Mutating a nanobody against RNA polymerase subunit sigma-70

The target is RNA polymerase subunit sigma-70 from Mycobacteriales.

Target sequence: MPHRDRVATQDERNAAMDRLPLPYSIALRLRTAGIPDNVIAECLGVAPEAVGTLLQLAEAKLAAQVHRDDGR

Starting nanobody, numbered sequentially along the chain: EVQLVESGGGLVQPGGSLTLSCAASGSIRYIINMAWYRQAPGKKRELVAEIKVLGNTNYMDSVKGRFTISRDNAKNSVYLQMNSLRAEDTAVYYCAALVIDRSGVLKKHWGQGTLVTVSS

In silico complex, binder last:
Amino acid sequence: MPHRDRVATQDERNAAMDRLPLPYSIALRLRTAGIPDNVIAECLGVAPEAVGTLLQLAEAKLAAQVHRDDGR
Amino acid sequence: EVQLVESGGGLVQPGGSLTLSCAASGSIRYIINMAWYRQAPGKKRELVAEIKVLGNTNYMDSVKGRFTISRDNAKNSVYLQMNSLRAEDTAVYYCAALVIDRSGVLKKHWGQGTLVTVSS
């Protein structure tokens, strides 16, 4: 499979991330930057035990947003 | 390139009020935390107030009830309302921000500072 879909997918994922509500978009970008979950929780001001669920929701919302852009 | 520019410093009498402003500009994707620090001559720089992206605030004890931090995300700006000013508040005040730039780089940025002098 051509790796050009990976480049377009990265651009599409970046655009989709920007459409997410701020807690989700920021959490995903911090994780991508290699920031540990406990530090992500502190940066956002959320409970440490909630950050795993927040990230799971963020991933699901991102996947839905990317699927919606593809539509077909 | 991300730049932070402070304004609003000046000379004020004890008991007076002053509003500091800081605007962030440049290659910004998200601003996570914004904060004000201060440094008096011969002293260490200290955190005065911070405000997180979801609105949570934190203040040093000596300014609680007198200073209020706020942010305007649409303007990428943070403000410090300083009331009931005292001589001990005399310092250079620095804006700081934790930023994810458009390249995805996470970095803390600093302004050049604005002088606040509280004196009769």
């Amino acid at each position: 499979m051509p790796h050009r879909d990976r480049v377009a997918t990265q651009d599409e994922r970046n655009a989709a991330m920007d459409r997410l509500p701020l807690p989700y978009s920021i959490a995903l970008r911090l994780r991508t930057a290699g920031i540990p979950d406990n530090v992500i929780a502190e940066c956002l001001g959320v409970a440490p035990e909630a950050v795993g669920t927040l990230l799971q929701l963020a991933e699901a919302k991102l996947a839905a947003q990317v699927h919606r852009d593809d539509g077909r | 390139e991300v730049q932070l520019v402070e304004s609003g410093g000046g000379l004020v009498q004890p008991g007076g009020s002053l509003t500091l402003s800081c605007a962030a500009s440049g290659s910004i994707r998200y601003i996570i935390n914004m904060a004000w620090y201060r440094q008096a001559p011969g002293k260490k720089r200290e955190l005065v107030a911070e405000i997180k992206v979801l609105g949570n605030t934190n203040y040093m004890d000596s300014v609680k009830g007198r200073f209020t931090i706020s942010r305007d995300n649409a303007k990428n700006s943070v403000y410090l309302q300083m009331n009931s000013l005292r001589a001990e508040d005399t310092a250079v005040y620095y804006c700081a921000a934790l930023v994810i730039d458009r390249s995805g780089v996470l970095k803390k940025h600093w302004g050049q500072g604005t002088l606040v002098t509280v004196s009769s």

All structures and binding effects described here are computed predictions, not measurements.

1. Binder N33 in CDR1 grazes target C43, and binder I100 in CDR3 rests against target L30. What happens when N33G and I100L are made together? Result: Predicted affinity rises, and both mutations are carried forward. G33 makes no lasting contact, while L100 lies against target R29 as well as L30. Binder Y30 loses a hydrogen bond to target D18. The leucine's wider contact may explain the gain, but this round cannot separate the two mutations.

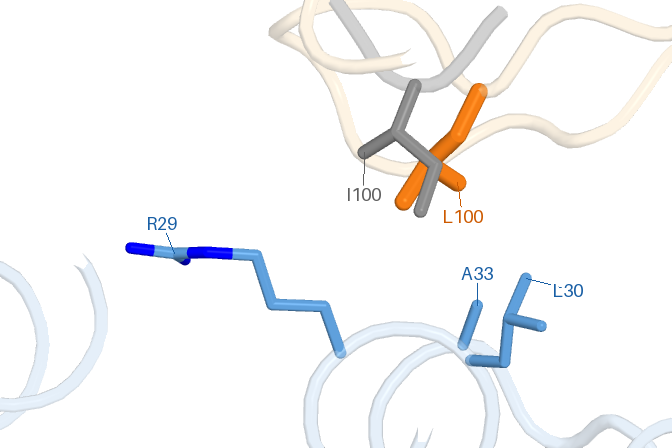
I100L is shown with the old side chain in gray, the new one in orange, and target R29, L30 and A33 in blue. These views use one predicted model apiece and draw its polar contacts as dashes; the text follows the consensus of the predictions, so the two can differ.

2. Binder K52 in CDR2 forms a hydrogen bond with the backbone of target E42. How does K52T fare? Result: It is predicted to bind far worse than the best design so far, and K52 stays. The complex can no longer be modelled with confidence. Threonine is probably too short to reach the backbone as lysine does, and it brings no positive charge to complement the glutamate.

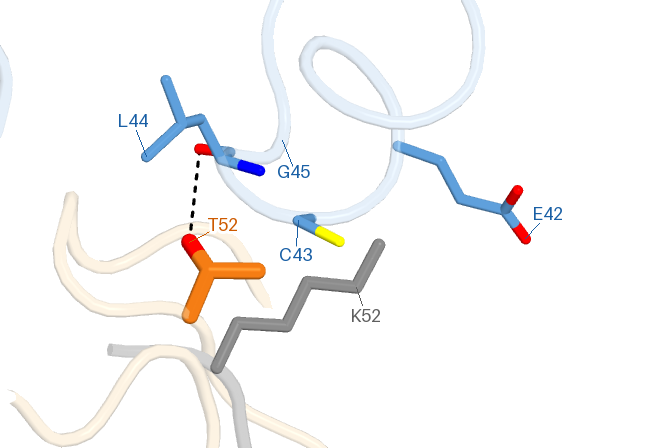
K52T is shown with target E42, C43, L44 and G45.

3. In CDR3, binder L106 sits against target L30 and I35. What does L106G do? Result: Predicted affinity falls steeply, so the leucine is retained. No reliable binding arrangement emerges. Glycine has no side chain to cover these hydrophobic residues, and its flexibility may also loosen the loop.

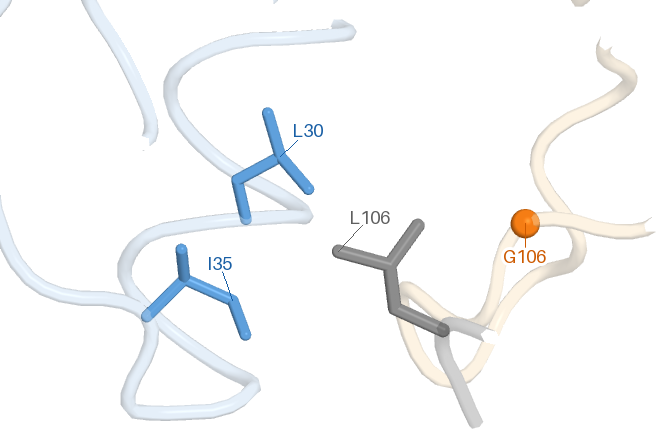
L106G is shown with target L30 and I35.

4. Binder N56 in CDR2 hydrogen-bonds to the backbone of G45, in a target loop. What follows from N56V? Result: The prediction is essentially unchanged, and the mutation is not adopted. Valine's side chain cannot form the hydrogen bond and only brushes target G45, which suggests that this bond adds little overall.

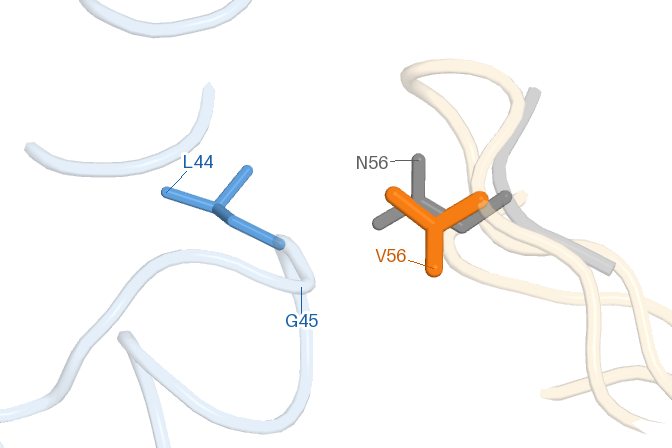
N56V appears beside target L44 and G45.

5. Binder Y30 in CDR1 lies against target L22, I26 and R29 and hydrogen-bonds to target S25. How does Y30S compare? Result: It comes out behind in the prediction and is dropped. Serine keeps only a faint contact with target R29. Binder R29 trades its packing against target R29 for a hydrogen bond from its own backbone, and also gains contact with target D18 and a hydrogen bond to the backbone of target M17. These additions apparently cannot replace the surface that the ring covers.

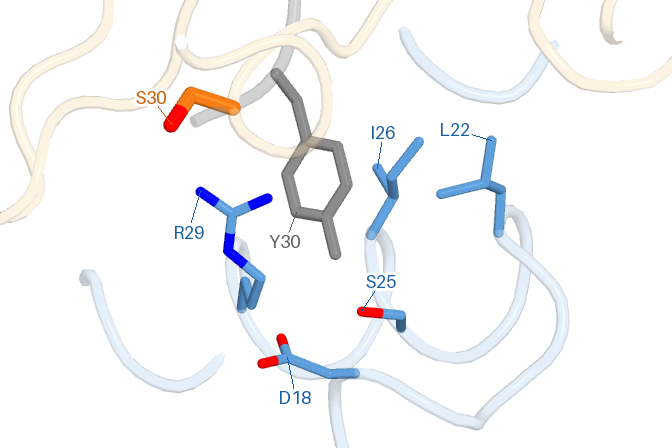
Y30S is shown with target D18, L22, S25, I26 and R29.

6. Binder L54 in CDR2 nestles against target P23 and L44. What is the effect of L54F? Result: The mutation is expected to hurt binding and is set aside. Phenylalanine meets the same target residues, so the contacts alone do not explain the loss. A flat, rigid ring may fit here less well than a branched side chain.

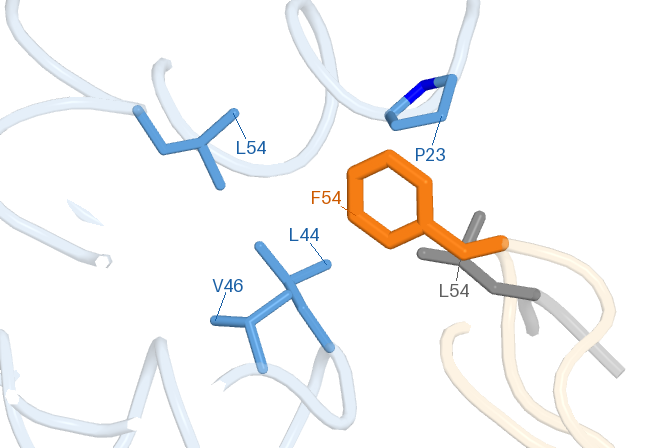
Binder mutation L54F is shown with target P23, L44, V46 and L54.

7. In CDR1, binder R29 lies against target R29, bringing like charges close, and binder I32 contacts target C43. What happens with R29Q and I32W together? Result: The pair is far inferior by the score, and neither mutation is kept. The nanobody's placement on the target becomes uncertain. Tryptophan may be too bulky for position 32, although this round alone cannot assign the loss to either change.

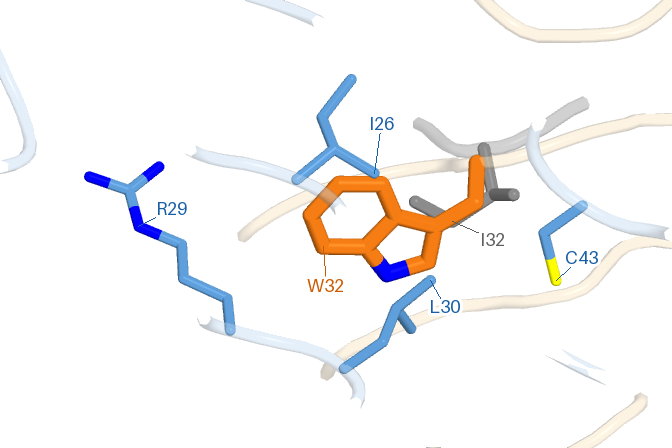
I32W appears with target I26, R29, L30 and C43.

8. Binder K52 hydrogen-bonds to the backbone of target E42, while binder L98 in CDR3 lightly touches target C43. How does K52L combined with L98D fare? Result: Predicted affinity falls, and both are discarded. L52 only skims target E42, C43 and G45, and D98 has no persistent contact. Losing the lysine's hydrogen bond is a plausible cost, as in round 2, but so is replacing a hydrophobic residue with a charged one at position 98.

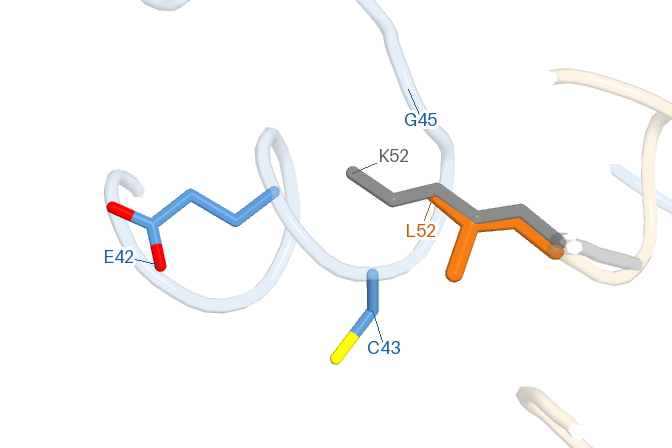
K52L is shown with target E42, C43 and G45.

9. Binder I32 in CDR1 rests against target C43. What does I32L do? Result: The design is predicted to bind better and becomes the best design so far. L32 keeps the contact with target C43 and also reaches target I26. Leucine is the same size as isoleucine but branches farther from the backbone, which may suit the shape of this hydrophobic patch.

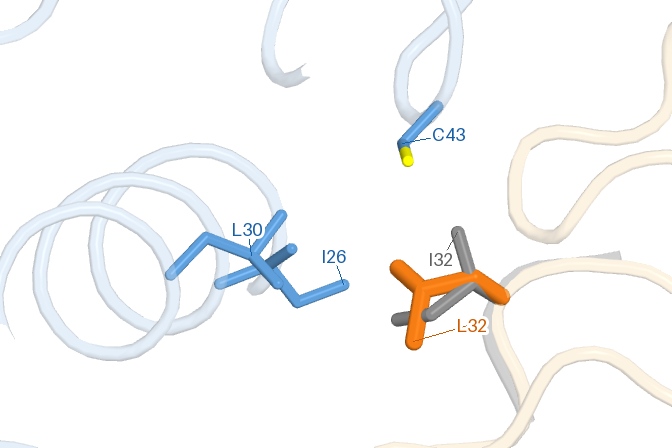
I32L appears beside target I26, L30 and C43.

10. Binder L54 contacts target P23 and L44. What follows from L54Y? Result: It comes out far behind in the prediction, so L54 remains. Tyrosine retains target L44 but loses P23. Taken with L54F, this suggests that the site accommodates aromatic rings poorly, and that the added hydroxyl worsens the fit.

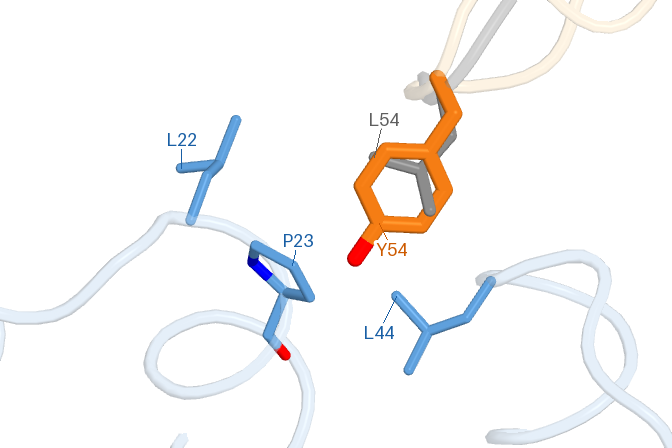
L54Y is shown with target L22, P23 and L44.

11. Binder Y30 now hydrogen-bonds to target S25 and R29 while lying against target L22, I26 and R29. How does Y30F compare? Result: Predicted affinity falls, and tyrosine is kept. Phenylalanine touches all of these residues but forms neither hydrogen bond. Since it differs only in lacking the hydroxyl, that group probably contributes something beyond the ring's packing.

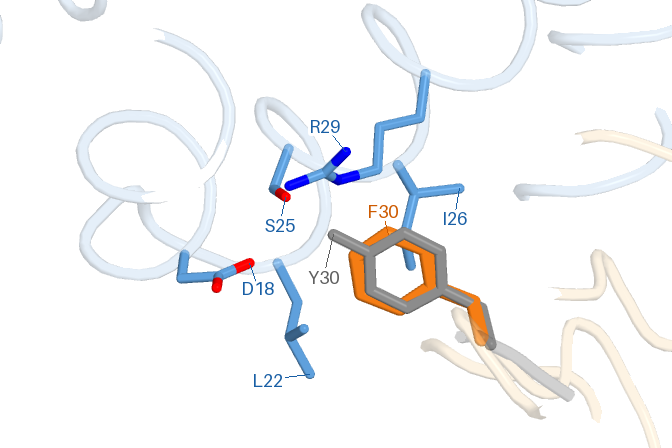
Y30F appears with target D18, L22, S25, I26 and R29.

12. Binder Y30 has the same packing and hydrogen bonds along the target helix. What is the effect of Y30W? Result: It is expected to hurt binding greatly and is not retained. Tryptophan covers target L22, S25, I26 and R29 without the hydrogen bonds, and binder L100 loses contact with target R29. The larger ring may disturb this arginine, which both CDR1 and CDR3 lean on.

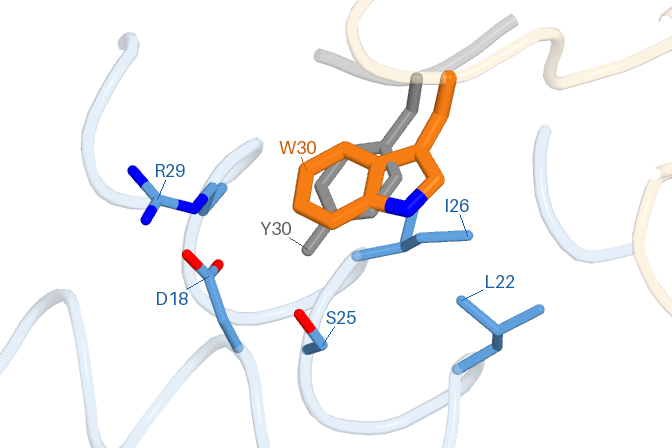
Y30W is shown with target D18, L22, S25, I26 and R29.

13. Binder L98 in CDR3 makes only glancing contact with target C43. How does L98F fare? Result: It is inferior by the score, and L98 stays. Despite its size, phenylalanine finds no stable contact with the target. So faint a lost contact hardly explains the outcome, and the ring may instead disturb the nanobody's own packing.

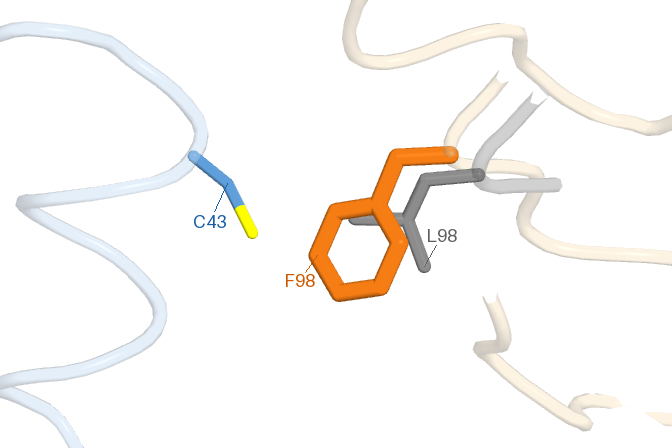
L98F appears beside target C43.

14. Binder R29 in CDR1 sits against target R29, with their positive charges close together. What does R29Y do? Result: The variant is predicted to bind worse and is dropped. Tyrosine still lies against the target arginine and removes the charge pairing, so the contacts offer no clear reason. Its rigid ring may be harder to accommodate than a flexible chain.

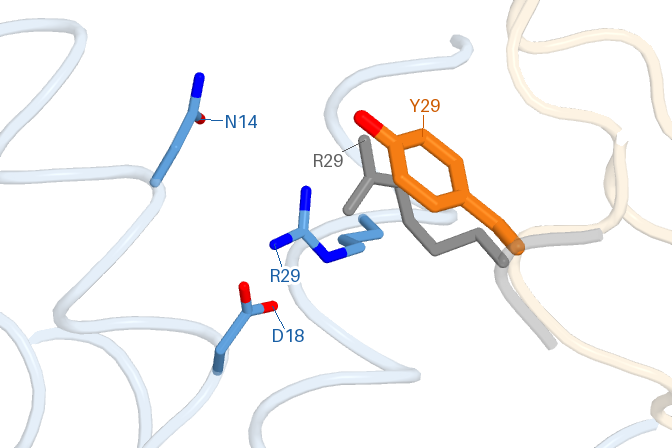
Binder mutation R29Y is shown with target N14, D18 and R29.

15. Binder L100 in CDR3 contacts target R29 and L30. What follows from L100F? Result: It comes out ahead in the prediction and becomes the best design so far. F100 keeps those contacts and extends to target A33, while binder L106 gives up its contact with target L30. The ring's broader coverage of the helix seems to outweigh that loss.

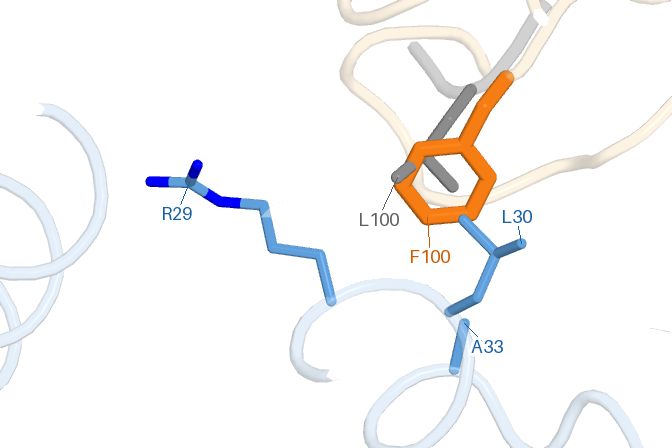
L100F appears with target R29, L30 and A33.

16. Binder R29 still rests against the like-charged target R29. What happens with R29Q alone? Result: Predicted affinity stays about level, and arginine is retained. Glutamine only grazes target R29, so reduced repulsion may be offset by reduced packing. This points to I32W as the likelier cause of the loss in round 7, although the surrounding design has since changed.

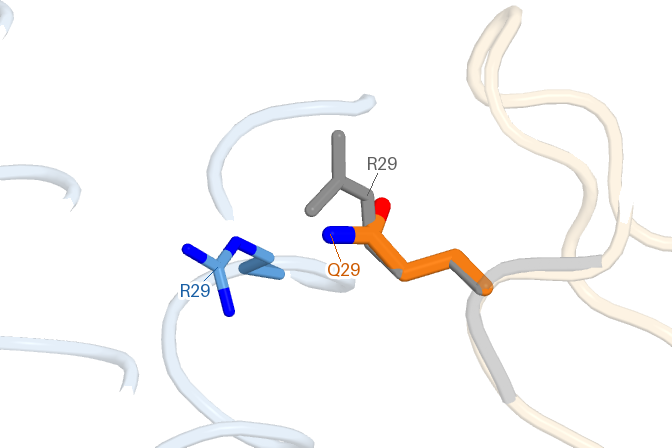
Binder mutation R29Q is shown with target R29.

The best design overall comes from round 15. It carries I32L, N33G and I100F relative to the starting nanobody and is predicted to bind far better, with a confidently modelled interface.

Final sequence: EVQLVESGGGLVQPGGSLTLSCAASGSIRYILGMAWYRQAPGKKRELVAEIKVLGNTNYMDSVKGRFTISRDNAKNSVYLQMNSLRAEDTAVYYCAALVFDRSGVLKKHWGQGTLVTVSS

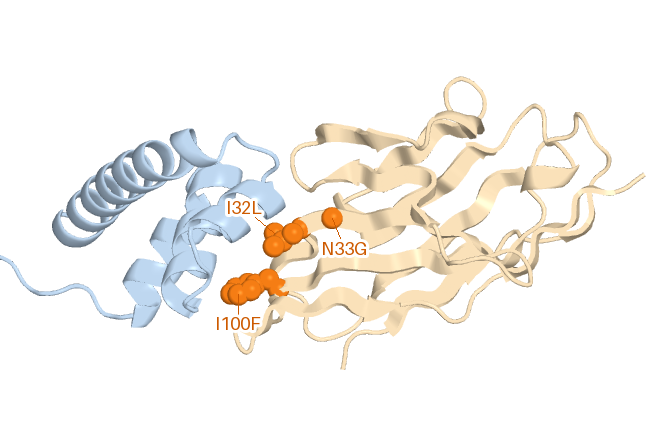
The whole final complex is shown with the target in pale blue, the binder in pale orange, and side chains that differ from the start as orange spheres.

The predictions favor a binder that covers the target's hydrophobic surface with closely fitting side chains. Binder position 32 prefers leucine to isoleucine, against target I26, L30 and C43. Position 100 does best with phenylalanine, spanning target R29, L30 and A33. Leucine suits position 54, against target P23 and L44, and position 106, against target I35. Binder V53 also contacts target I26 but is untested, and binder G33 is never assessed alone.

The favored polar contacts come from binder Y30, which combines ring packing with a hydrogen bond to target R29, and binder K52, which in the final model forms both a backbone hydrogen bond and a salt bridge with target E42. There is more latitude at binder positions 29 and 56, where glutamine and valine, respectively, make little predicted difference.

The predictions argue against replacing binder Y30 or K52, stripping the side chain from L106, or adding the aromatic rings tried at positions 29, 54, 98 and probably 32. Among the positions tested, a new ring is expected to help only at 100.